The target is an ABM domain-containing protein. Its binding site spans a helical stretch, the neighbouring strands and a loop, and combines hydrophobic side chains with polar and charged ones.

Target sequence: MIYITVKKKLKPGTAEAYLAASQAYTDATRAEPGNLFYEHYRSVDDPDTILTIEAFTDKAAGEAHVNTDHFQNGVDGDAKQYIAERPDIMYIDAADRDGWDKMSEF

The binder is a nanobody (VHH) that starts from this sequence: DVQLQASGGGSVQAGGSLRLSCVASQNSFNIDISGWYRQVPGSQRERVALIYIEFTSYAGSVEGRFTISRDNAKNSIYLQMNNLKPEDSAVYYCRAIELDDYWGQGTQVTVSS

In silico complex, binder last:
Amino acid sequence: MIYITVKKKLKPGTAEAYLAASQAYTDATRAEPGNLFYEHYRSVDDPDTILTIEAFTDKAAGEAHVNTDHFQNGVDGDAKQYIAERPDIMYIDAADRDGWDKMSEF
Amino acid sequence: DVQLQASGGGSVQAGGSLRLSCVASQNSFNIDISGWYRQVPGSQRERVALIYIEFTSYAGSVEGRFTISRDNAKNSIYLQMNNLKPEDSAVYYCRAIELDDYWGQGTQVTVSS
């Protein structure tokens, strides 16, 4: 599994507009056979910060993702206009994982 | 503003190799979608190669012959072009997509049979 997290600082007060405008890119990415998830979360402490988490089954799935029309037309599509500064990114090659597990404590 | 400068074009016989370079005026290639496009007169620009993080993508006509790479320390991307064919003759443009969309000025590649 290739796991990616992107922290996006938005222009003030634009988080709902960002999320609405990002839906088409999100839906297209989720439709890829190799996408495990593509999800947006809003920071509780800073409502202008979005955390995006995404995962692909392997490196080949990630390379298929960058080969899609929706990726090549621009990540986030029209939602990119609401980003205030260069996002932060981390990614991990978790070769022995294939998605979420359930916590046994709950 | 980011400025991209492409170089390394030239004339070569079929089966030859060239290495294109693209240098950014600012650190632009770190995590951005970056790549190479080419244009023949009278046609649209076509994608040749992209790089995003560790993910690479190639046009089918160049796969296995061309290799894109990035050097973040030099603010540069490269296109290693091997086993060149006359149909690879074009102006090659580098591109960087961060908040805005930036293009290099182009470098001519000419492959003679």
């Amino acid at each position: 599994m290739i796991y990616i997290t992107v922290k996006k600082k938005l222009k003030p007060g634009t988080a709902e507009a960002y999320l609405a405008a990002s839906q088409a890119y999100t839906d297209a990415t989720r439709a890829e056979p190799g996408n495990l998830f593509y999800e947006h979360y809003r920071s509780v402490d800073d409502p202008d910060t979005i955390l995006t988490i995404e995962a692909f089954t392997d490196k080949a799935a990630g390379e298929a993702h960058v080969n899609t029309d929706h990726f090549q037309n621009g990540v986030d599509g029209d939602a990119k206009q609401y980003i205030a500064e260069r996002p932060d990114i981390m990614y991990i090659d978790a070769a022995d994982r294939d998605g979420w597990d359930k916590m046994s404590e709950f | 503003d980011v400025q991209l400068q492409a170089s390394g074009g030239g004339s070569v016989q079929a089966g030859g190799s060239l290495r294109l370079s693209c240098v950014a005026s600012q650190n632009s290639f770190n995590i951005d979608i970056s790549g190479w496009y080419r244009q023949v007169p009278g046609s649209q620009r076509e994608r040749v190669a992209l790089i995003y993080i560790e993910f690479t993508s190639y046009a089918g006509s160049v796969e296995g012959r061309f290799t894109i790479s990035r050097d973040n320390a030099k603010n540069s991307i490269y296109l290693q072009m091997n086993n060149l064919k006359p149909e690879d003759s074009a102006v090659y443009y580098c591109r960087a997509i961060e908040l805005d969309d930036y293009w290099g000025q182009g470098t001519q590649v000419t492959v003679s049979s």

Residues are numbered sequentially along each chain, without an antibody numbering scheme. All structures and outcomes here are computed, and none is confirmed by experiment. Each trial mutates the baseline, meaning the best design so far, and is compared with it.

Trial 1 is I33R/F55Y. Binder Ile33 in CDR1 rests against target Phe71 and Val75, while Phe55 in CDR2 meets target Ile2, Ile4, Gly62, Glu63 and Val66. In the prediction, the pair renders the binder far less sticky toward the target, and it is dropped. No reliable bound structure emerges. A charge on a hydrophobic patch or an added hydroxyl in a snug space could each be responsible.

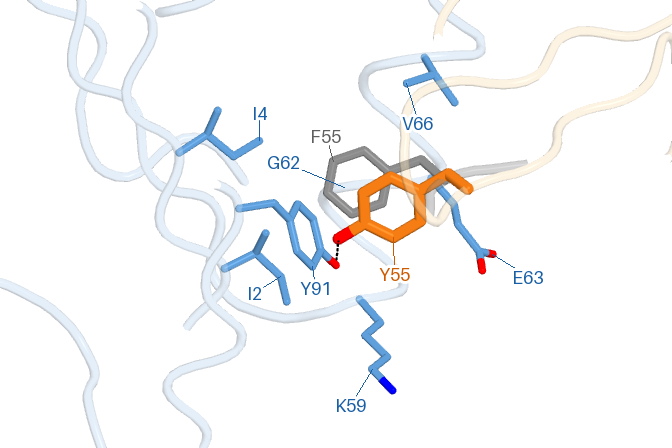
Binder mutation F55Y, with the old side chain in gray, the new one in orange and target residues, including Ile2, Ile4, Glu63 and Val66, in blue. These views use one predicted model apiece and draw its polar contacts as dashes; the text counts only contacts that most of the models share.

Trial 2 is I31L/I53A/T56K. Binder Ile31 touches target Arg86 and Ile89, Ile53 lies against target Ile4, Ile89 and Tyr91, and Thr56 hydrogen bonds to target Glu63 through both backbone and side chain. Versus the baseline, this variant is predicted to be much the weaker binder, and it is discarded. Its placement on the target is uncertain. Lost hydrophobic bulk at position 53 is a plausible cause, though the mutations cannot be separated here.

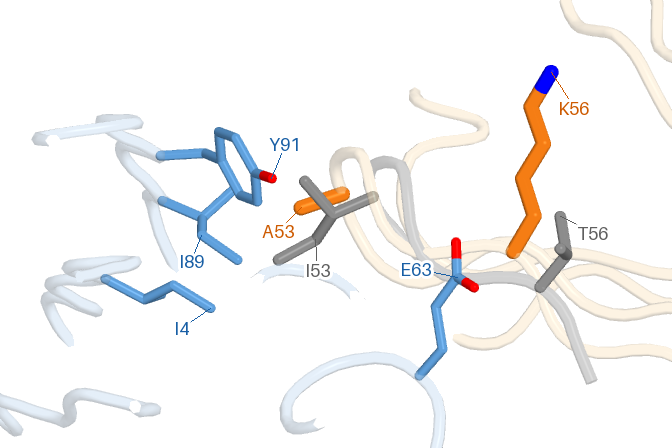
Binder mutations I53A/T56K beside target Ile4, Glu63, Ile89 and Tyr91.

Trial 3 is N30S, at a CDR1 asparagine that makes no lasting contact with the target. The predicted outcome is essentially no change in affinity, so the baseline stays. Binder Ser30 only grazes target Arg86, and exchanging small polar residues at the fringe probably matters little.

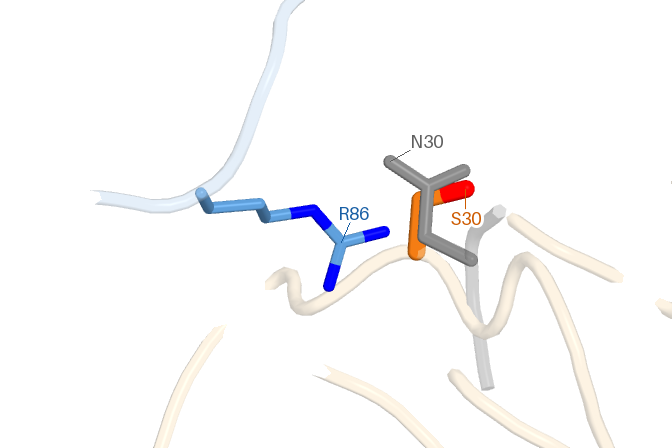
Binder mutation N30S near target Arg86.

Trial 4 is I53V/S57W/I97H. Binder Ile53 covers target Ile4, Ile89 and Tyr91, Ser57 hydrogen bonds to target Asn67, and Ile97 in CDR3 brushes target Lys80. Modelled binding by the variant trails that of the baseline, which is kept. Val53 retains only target Tyr91, Trp57 both bonds to and leans on target Asn67, and His97 skims target Gly74 and Lys80. Binder Ile31 also picks up target Pro87, and binder Phe55 picks up target Phe56. Thinner packing on the strands or awkward bulk at position 57 may outweigh these additions.

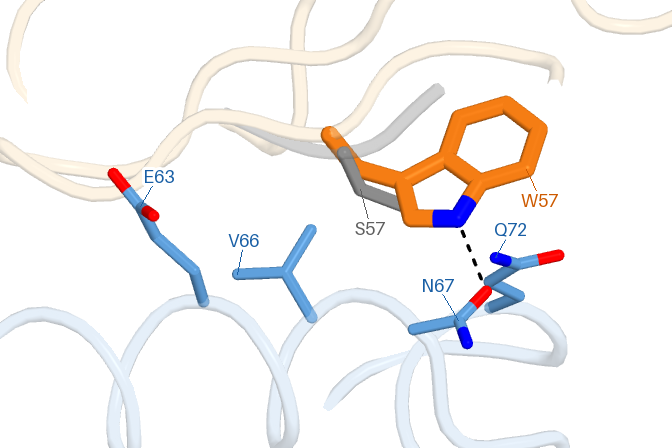
Binder mutation S57W with target Glu63, Val66, Asn67 and Gln72.

Trial 5 is Y52N. Binder Tyr52 in CDR2 sits against Val66 and Phe71 on the target's helical surface. The mutation is computed to make the nanobody bind the target far worse, and it is rejected. The complex cannot be modelled with confidence. This single change shows that the position matters, probably because a short, polar asparagine cannot cover the hydrophobic surface that the ring does.

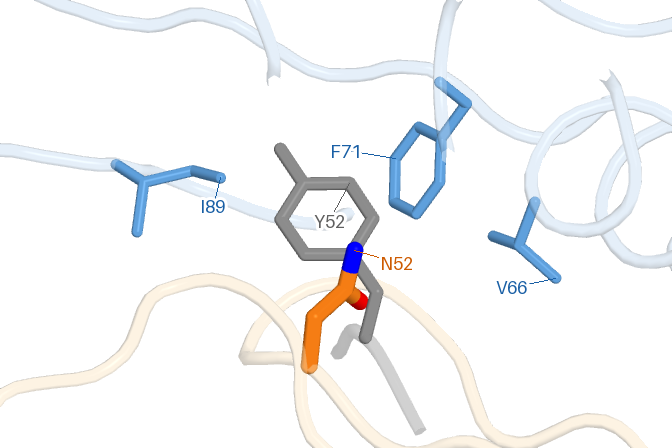
Binder mutation Y52N beside target Val66, Phe71 and Ile89.

Trial 6 is F55L, replacing the binder ring that contacts target Ile2, Ile4, Gly62, Glu63 and Val66. Following this mutation, the target is expected to be bound better than by the baseline, and F55L is carried forward. Leu55 keeps target Gly62, Glu63 and Val66, gives up Ile2 and Ile4, and gains Tyr91. A smaller, more flexible hydrophobic side chain may fit more comfortably between helix and strand.

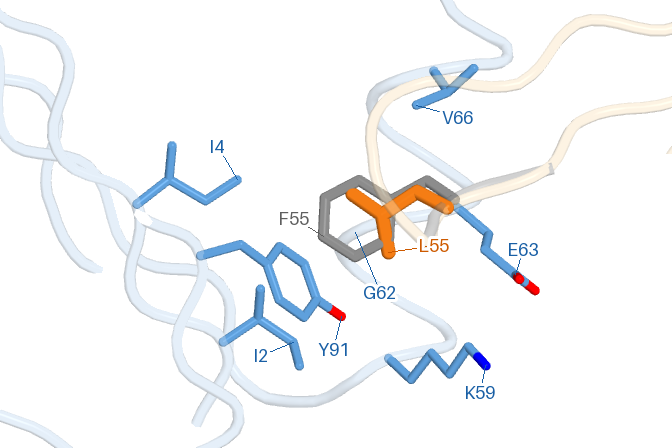
Binder mutation F55L among target Ile2, Ile4, Gly62, Glu63, Val66 and Tyr91.

Trial 7 is N27Q/I31A/E98W. Binder Asn27 has a backbone hydrogen bond with target Arg86, and Ile31 touches target Ile89. Binder Glu98 forms a salt bridge with target Arg86 and a backbone hydrogen bond with target Lys80. As modelled, the mutations leave the binder about as sticky as before, and they are not adopted. Gln27 and Ala31 hardly reach their partners, while Trp98 keeps the backbone bond and trades the salt bridge for packing against target Pro87. Either the lost contacts contribute little or the new packing offsets them.

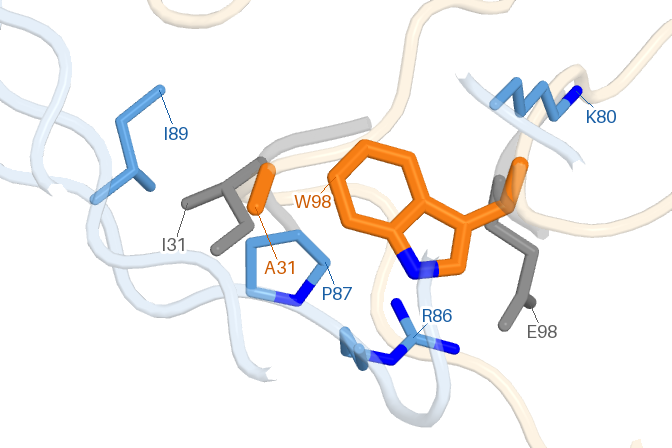
Binder mutations I31A/E98W with target Lys80, Arg86, Pro87 and Ile89.

Trial 8 is T56K/D101T. Binder Thr56 bonds to target Glu63 through backbone and side chain, and Asp101 in CDR3 has no stable partner on the target. Against the baseline, the variant is predicted to be an equally good binder, so it is set aside. Lys56 keeps only the backbone bond, with no salt bridge despite its charge. Thr101 hydrogen bonds to target Asp76, binder Arg95 forms a salt bridge with that aspartate, and binder Ile97 settles against target Val75. Removing a negative charge near Asp76 may help about as much as losing the threonine's bond hurts.

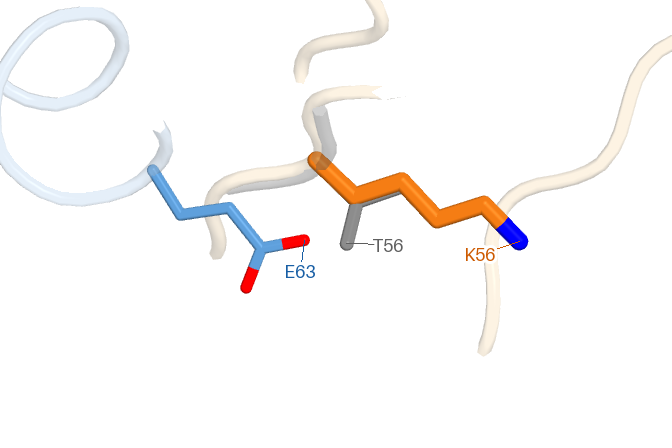
Binder mutation T56K next to target Glu63.

Trial 9 is I31D/D100E. Binder Ile31 contacts target Ile89, and Asp100 lightly touches target Lys80. The computed result is no appreciable change in affinity, and the baseline stands. Asp31 still lies against target Ile89, while Glu100 has no persistent contact. Tolerance of a charge suggests that position 31 is partly exposed to solvent.

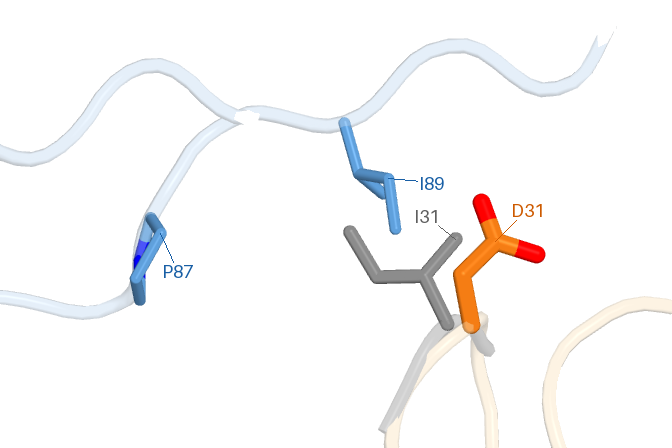
Binder mutation I31D near target Pro87 and Ile89.

Trial 10 is S28M/D32N/L55V. Binder Ser28 grazes target Arg86, Asp32 forms a salt bridge with it, and Leu55 nestles among target Gly62, Glu63, Val66 and Tyr91. Predicted binding falls far behind that of the baseline, and the variant is dropped. There is no trustworthy complex to inspect. Neutralizing Asp32 would remove its salt bridge, and valine may be too short to fill the leucine's space, but neither effect is isolated.

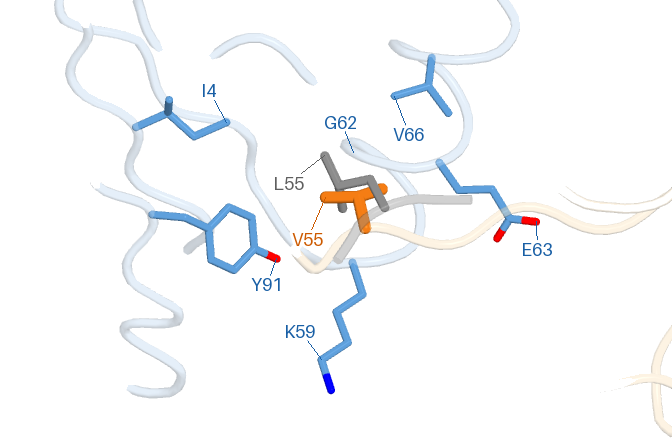
Binder mutation L55V with target Gly62, Glu63, Val66 and Tyr91.

Trial 11 is Y52W/S57A. In the baseline, binder Tyr52 contacts target Val66, Phe71 and Ile89, while Ser57 touches target Val66 and Asn67 and hydrogen bonds to the latter. The pair is predicted to make the nanobody bind better, and both mutations join F55L in the baseline. Trp52 keeps the tyrosine's partners and also reaches target Ile4. Ala57 preserves the packing without the hydrogen bond. The larger ring plausibly spans the hydrophobic surface more fully, although the alanine may contribute too.

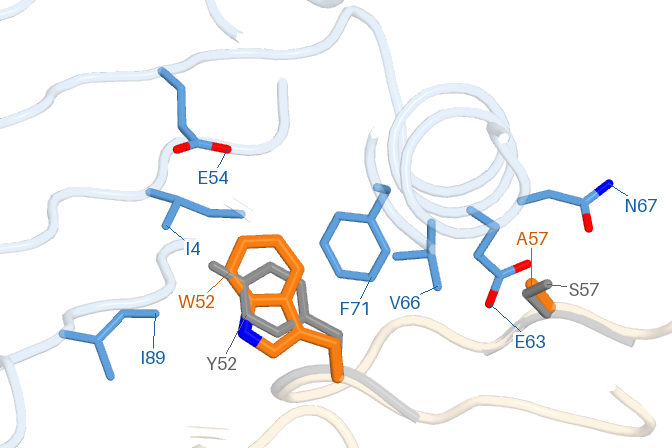
Binder mutations Y52W/S57A with target Ile4, Val66, Asn67, Phe71 and Ile89.

Trial 12 is I31D/L55Y/A57N. Binder Ile31 now touches target Arg86 and Ile89, Leu55 meets target Gly62, Glu63, Val66 and Tyr91, and Ala57 lies against target Val66 and Asn67. After these mutations, the target is expected to be bound far worse than by the baseline, so none is kept. No dependable binding arrangement is found. Since I31D is tolerated in trial 9 and Tyr55 also features in the large loss of trial 1, suspicion falls on the tyrosine, without clearing Asn57.

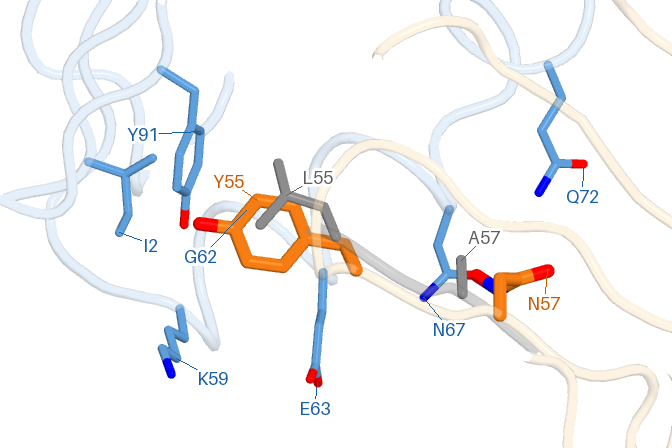
Binder mutations L55Y/A57N near target Gly62, Glu63, Asn67, Gln72 and Tyr91.

Trial 13 is S28D, at a CDR1 serine in glancing contact with target Arg86. In the model, it renders the binder no more or less sticky, and the baseline is unchanged. Asp28 also only skims the arginine. The opposite charges form no salt bridge, perhaps because they are not held close enough.

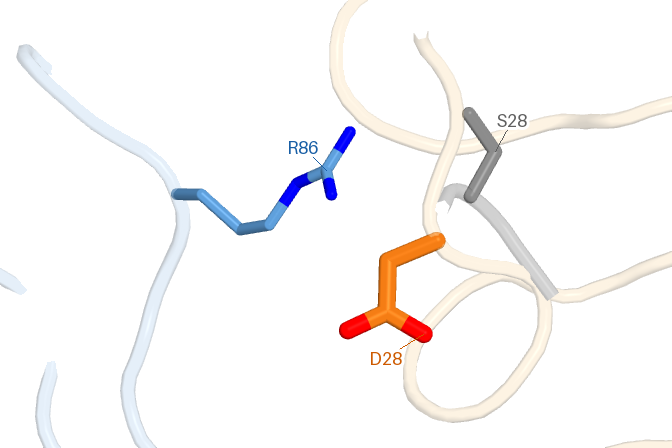
Binder mutation S28D beside target Arg86.

Trial 14 is E54W/L55V/L99K. Binder Glu54 leans on target Tyr91, Leu55 contacts that tyrosine along with target Gly62, Glu63 and Val66, and Leu99 rests on Ile83 and Glu85 in the target's loop. Compared with the baseline, the variant is predicted to be a far weaker binder and is discarded. Its contacts cannot be assigned reliably. Val55 again accompanies a large loss, though a bulky Trp54 or a charged Lys99 beside target Ile83 could also be to blame.

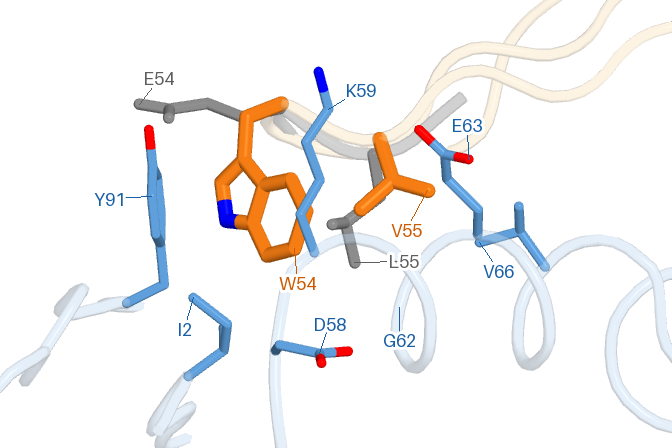
Binder mutations E54W/L55V with target Lys59, Gly62, Glu63, Val66 and Tyr91.

Trial 15 is I53L/I97S. Binder Ile53 sits on target Ile4, Ile89 and Tyr91, and Ile97 just reaches target Lys80. The prediction is roughly unchanged affinity, and neither mutation is retained. Leu53 keeps the same strand partners, and Ser97 stays marginal. Leucine appears to supply the reach that valine lacks in trial 4.

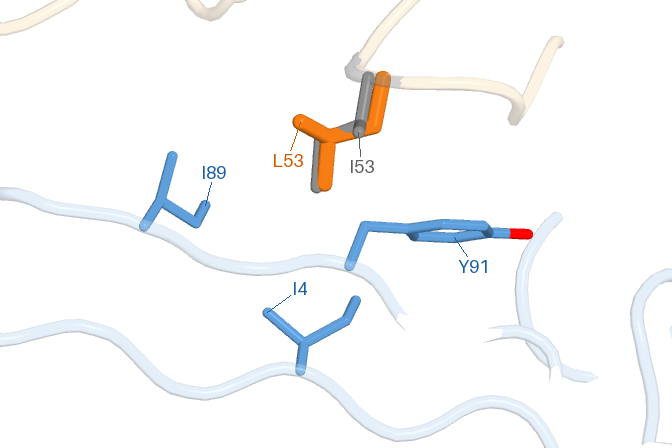
Binder mutation I53L against target Ile4, Ile89 and Tyr91.

Trial 16 is I33L/T56K/D101T. Binder Ile33 contacts target Phe71 and Val75, Thr56 has backbone and side-chain bonds to target Glu63, and Asp101 makes no regular contact. Computed binding by the variant surpasses that of the baseline, and all three mutations are carried forward. Leu33 keeps the same partners, Lys56 keeps the backbone bond, and Thr101 brushes target Asp76 and Lys80. As in trial 8, binder Arg95 gains a salt bridge to target Asp76 and binder Ile97 meets target Val75. Meanwhile, target Arg86 loses its packing with binder Ile31 and its salt bridge with binder Glu98. Because T56K/D101T is neutral in trial 8, a better fit by Leu33 is a reasonable guess, but the baseline has changed since then and the gain may need the combination.

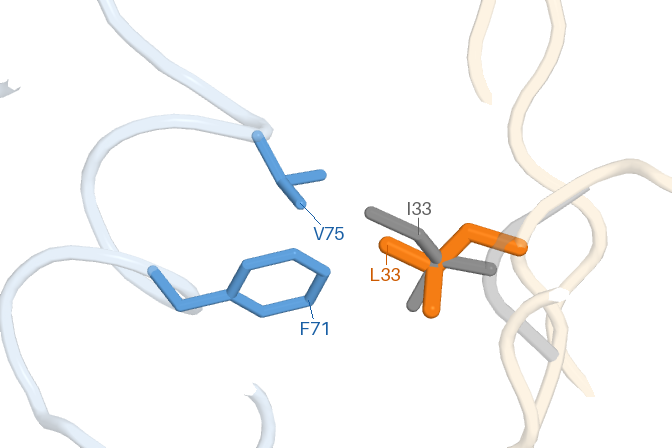
Binder mutation I33L beside target Phe71 and Val75.

Trial 17 is S28D/I53V/E98D. Binder Ser28 now lacks a stable contact, Ile53 covers target Ile4, Ile89 and Tyr91, and Glu98 has a backbone hydrogen bond with target Lys80. With these mutations the nanobody is predicted to bind much the same, so the baseline holds. Asp28 gains a backbone bond with target Arg86, and Asp98 adds packing and a salt bridge there while keeping its own backbone bond. Binder Asn30 also meets that arginine, and binder Leu50 reaches target Phe71. Val53 again touches only target Tyr91, so gains at the loop may be cancelled by losses on the strands.

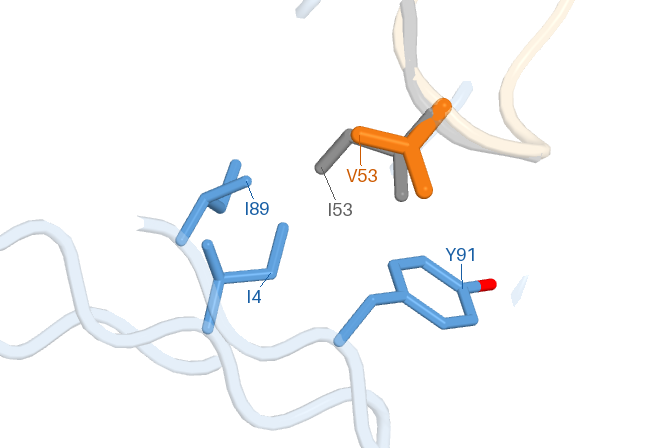
Binder mutation I53V with target Ile4, Ile89 and Tyr91.

The best design overall comes from trial 16 and carries I33L/Y52W/F55L/T56K/S57A/D101T. It is predicted to bind far better than the starting nanobody, and its interface is modelled with confidence.

Final sequence: DVQLQASGGGSVQAGGSLRLSCVASQNSFNIDLSGWYRQVPGSQRERVALIWIELKAYAGSVEGRFTISRDNAKNSIYLQMNNLKPEDSAVYYCRAIELDTYWGQGTQVTVSS

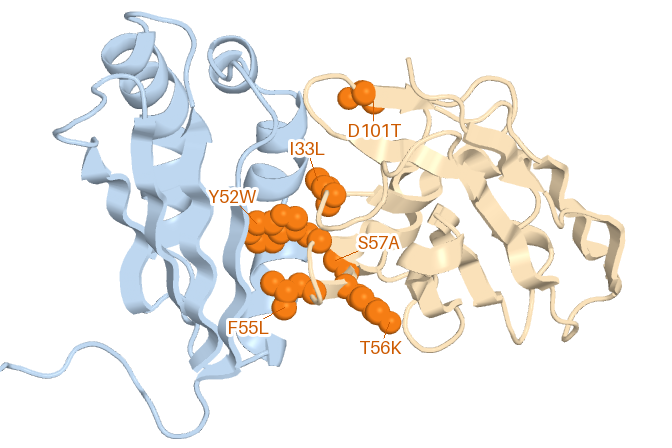
The whole final complex, with the target in pale blue, the binder in pale orange and the side chains that differ from the start as orange spheres.

The predictions favor a binder with well-fitted hydrophobic side chains across the target's helices and strands. Binder position 52 suits a large aromatic, with tryptophan reaching target Ile4, Val66, Phe71 and Ile89. Position 55 does best with leucine, between target Val66 and Tyr91. Isoleucine or leucine at 53 covers target Ile4, Ile89 and Tyr91, and an aliphatic residue at 33, leucine in the best design, covers target Phe71 and Val75. The favored designs also keep position 57 small and retain Leu99 against the target's loop.

Around this core, the best design pairs binder Asp32 with target Arg86, binder Arg95 with target Asp76, and framework Arg47 with target Asn67 and Gln72, though none of these pairings is tested alone. Binder positions 56 and 98 make backbone bonds that survive side-chain changes. Positions 28, 30 and 31 tolerate substitution, and extra contacts with target Arg86 bring no evident predicted gain.

The clearest thing to avoid is a small polar residue such as asparagine at binder position 52. Tyrosine or valine at 55, arginine at 33 and alanine at 53 also look risky: they appear only in variants with far weaker predicted binding, though always alongside other mutations.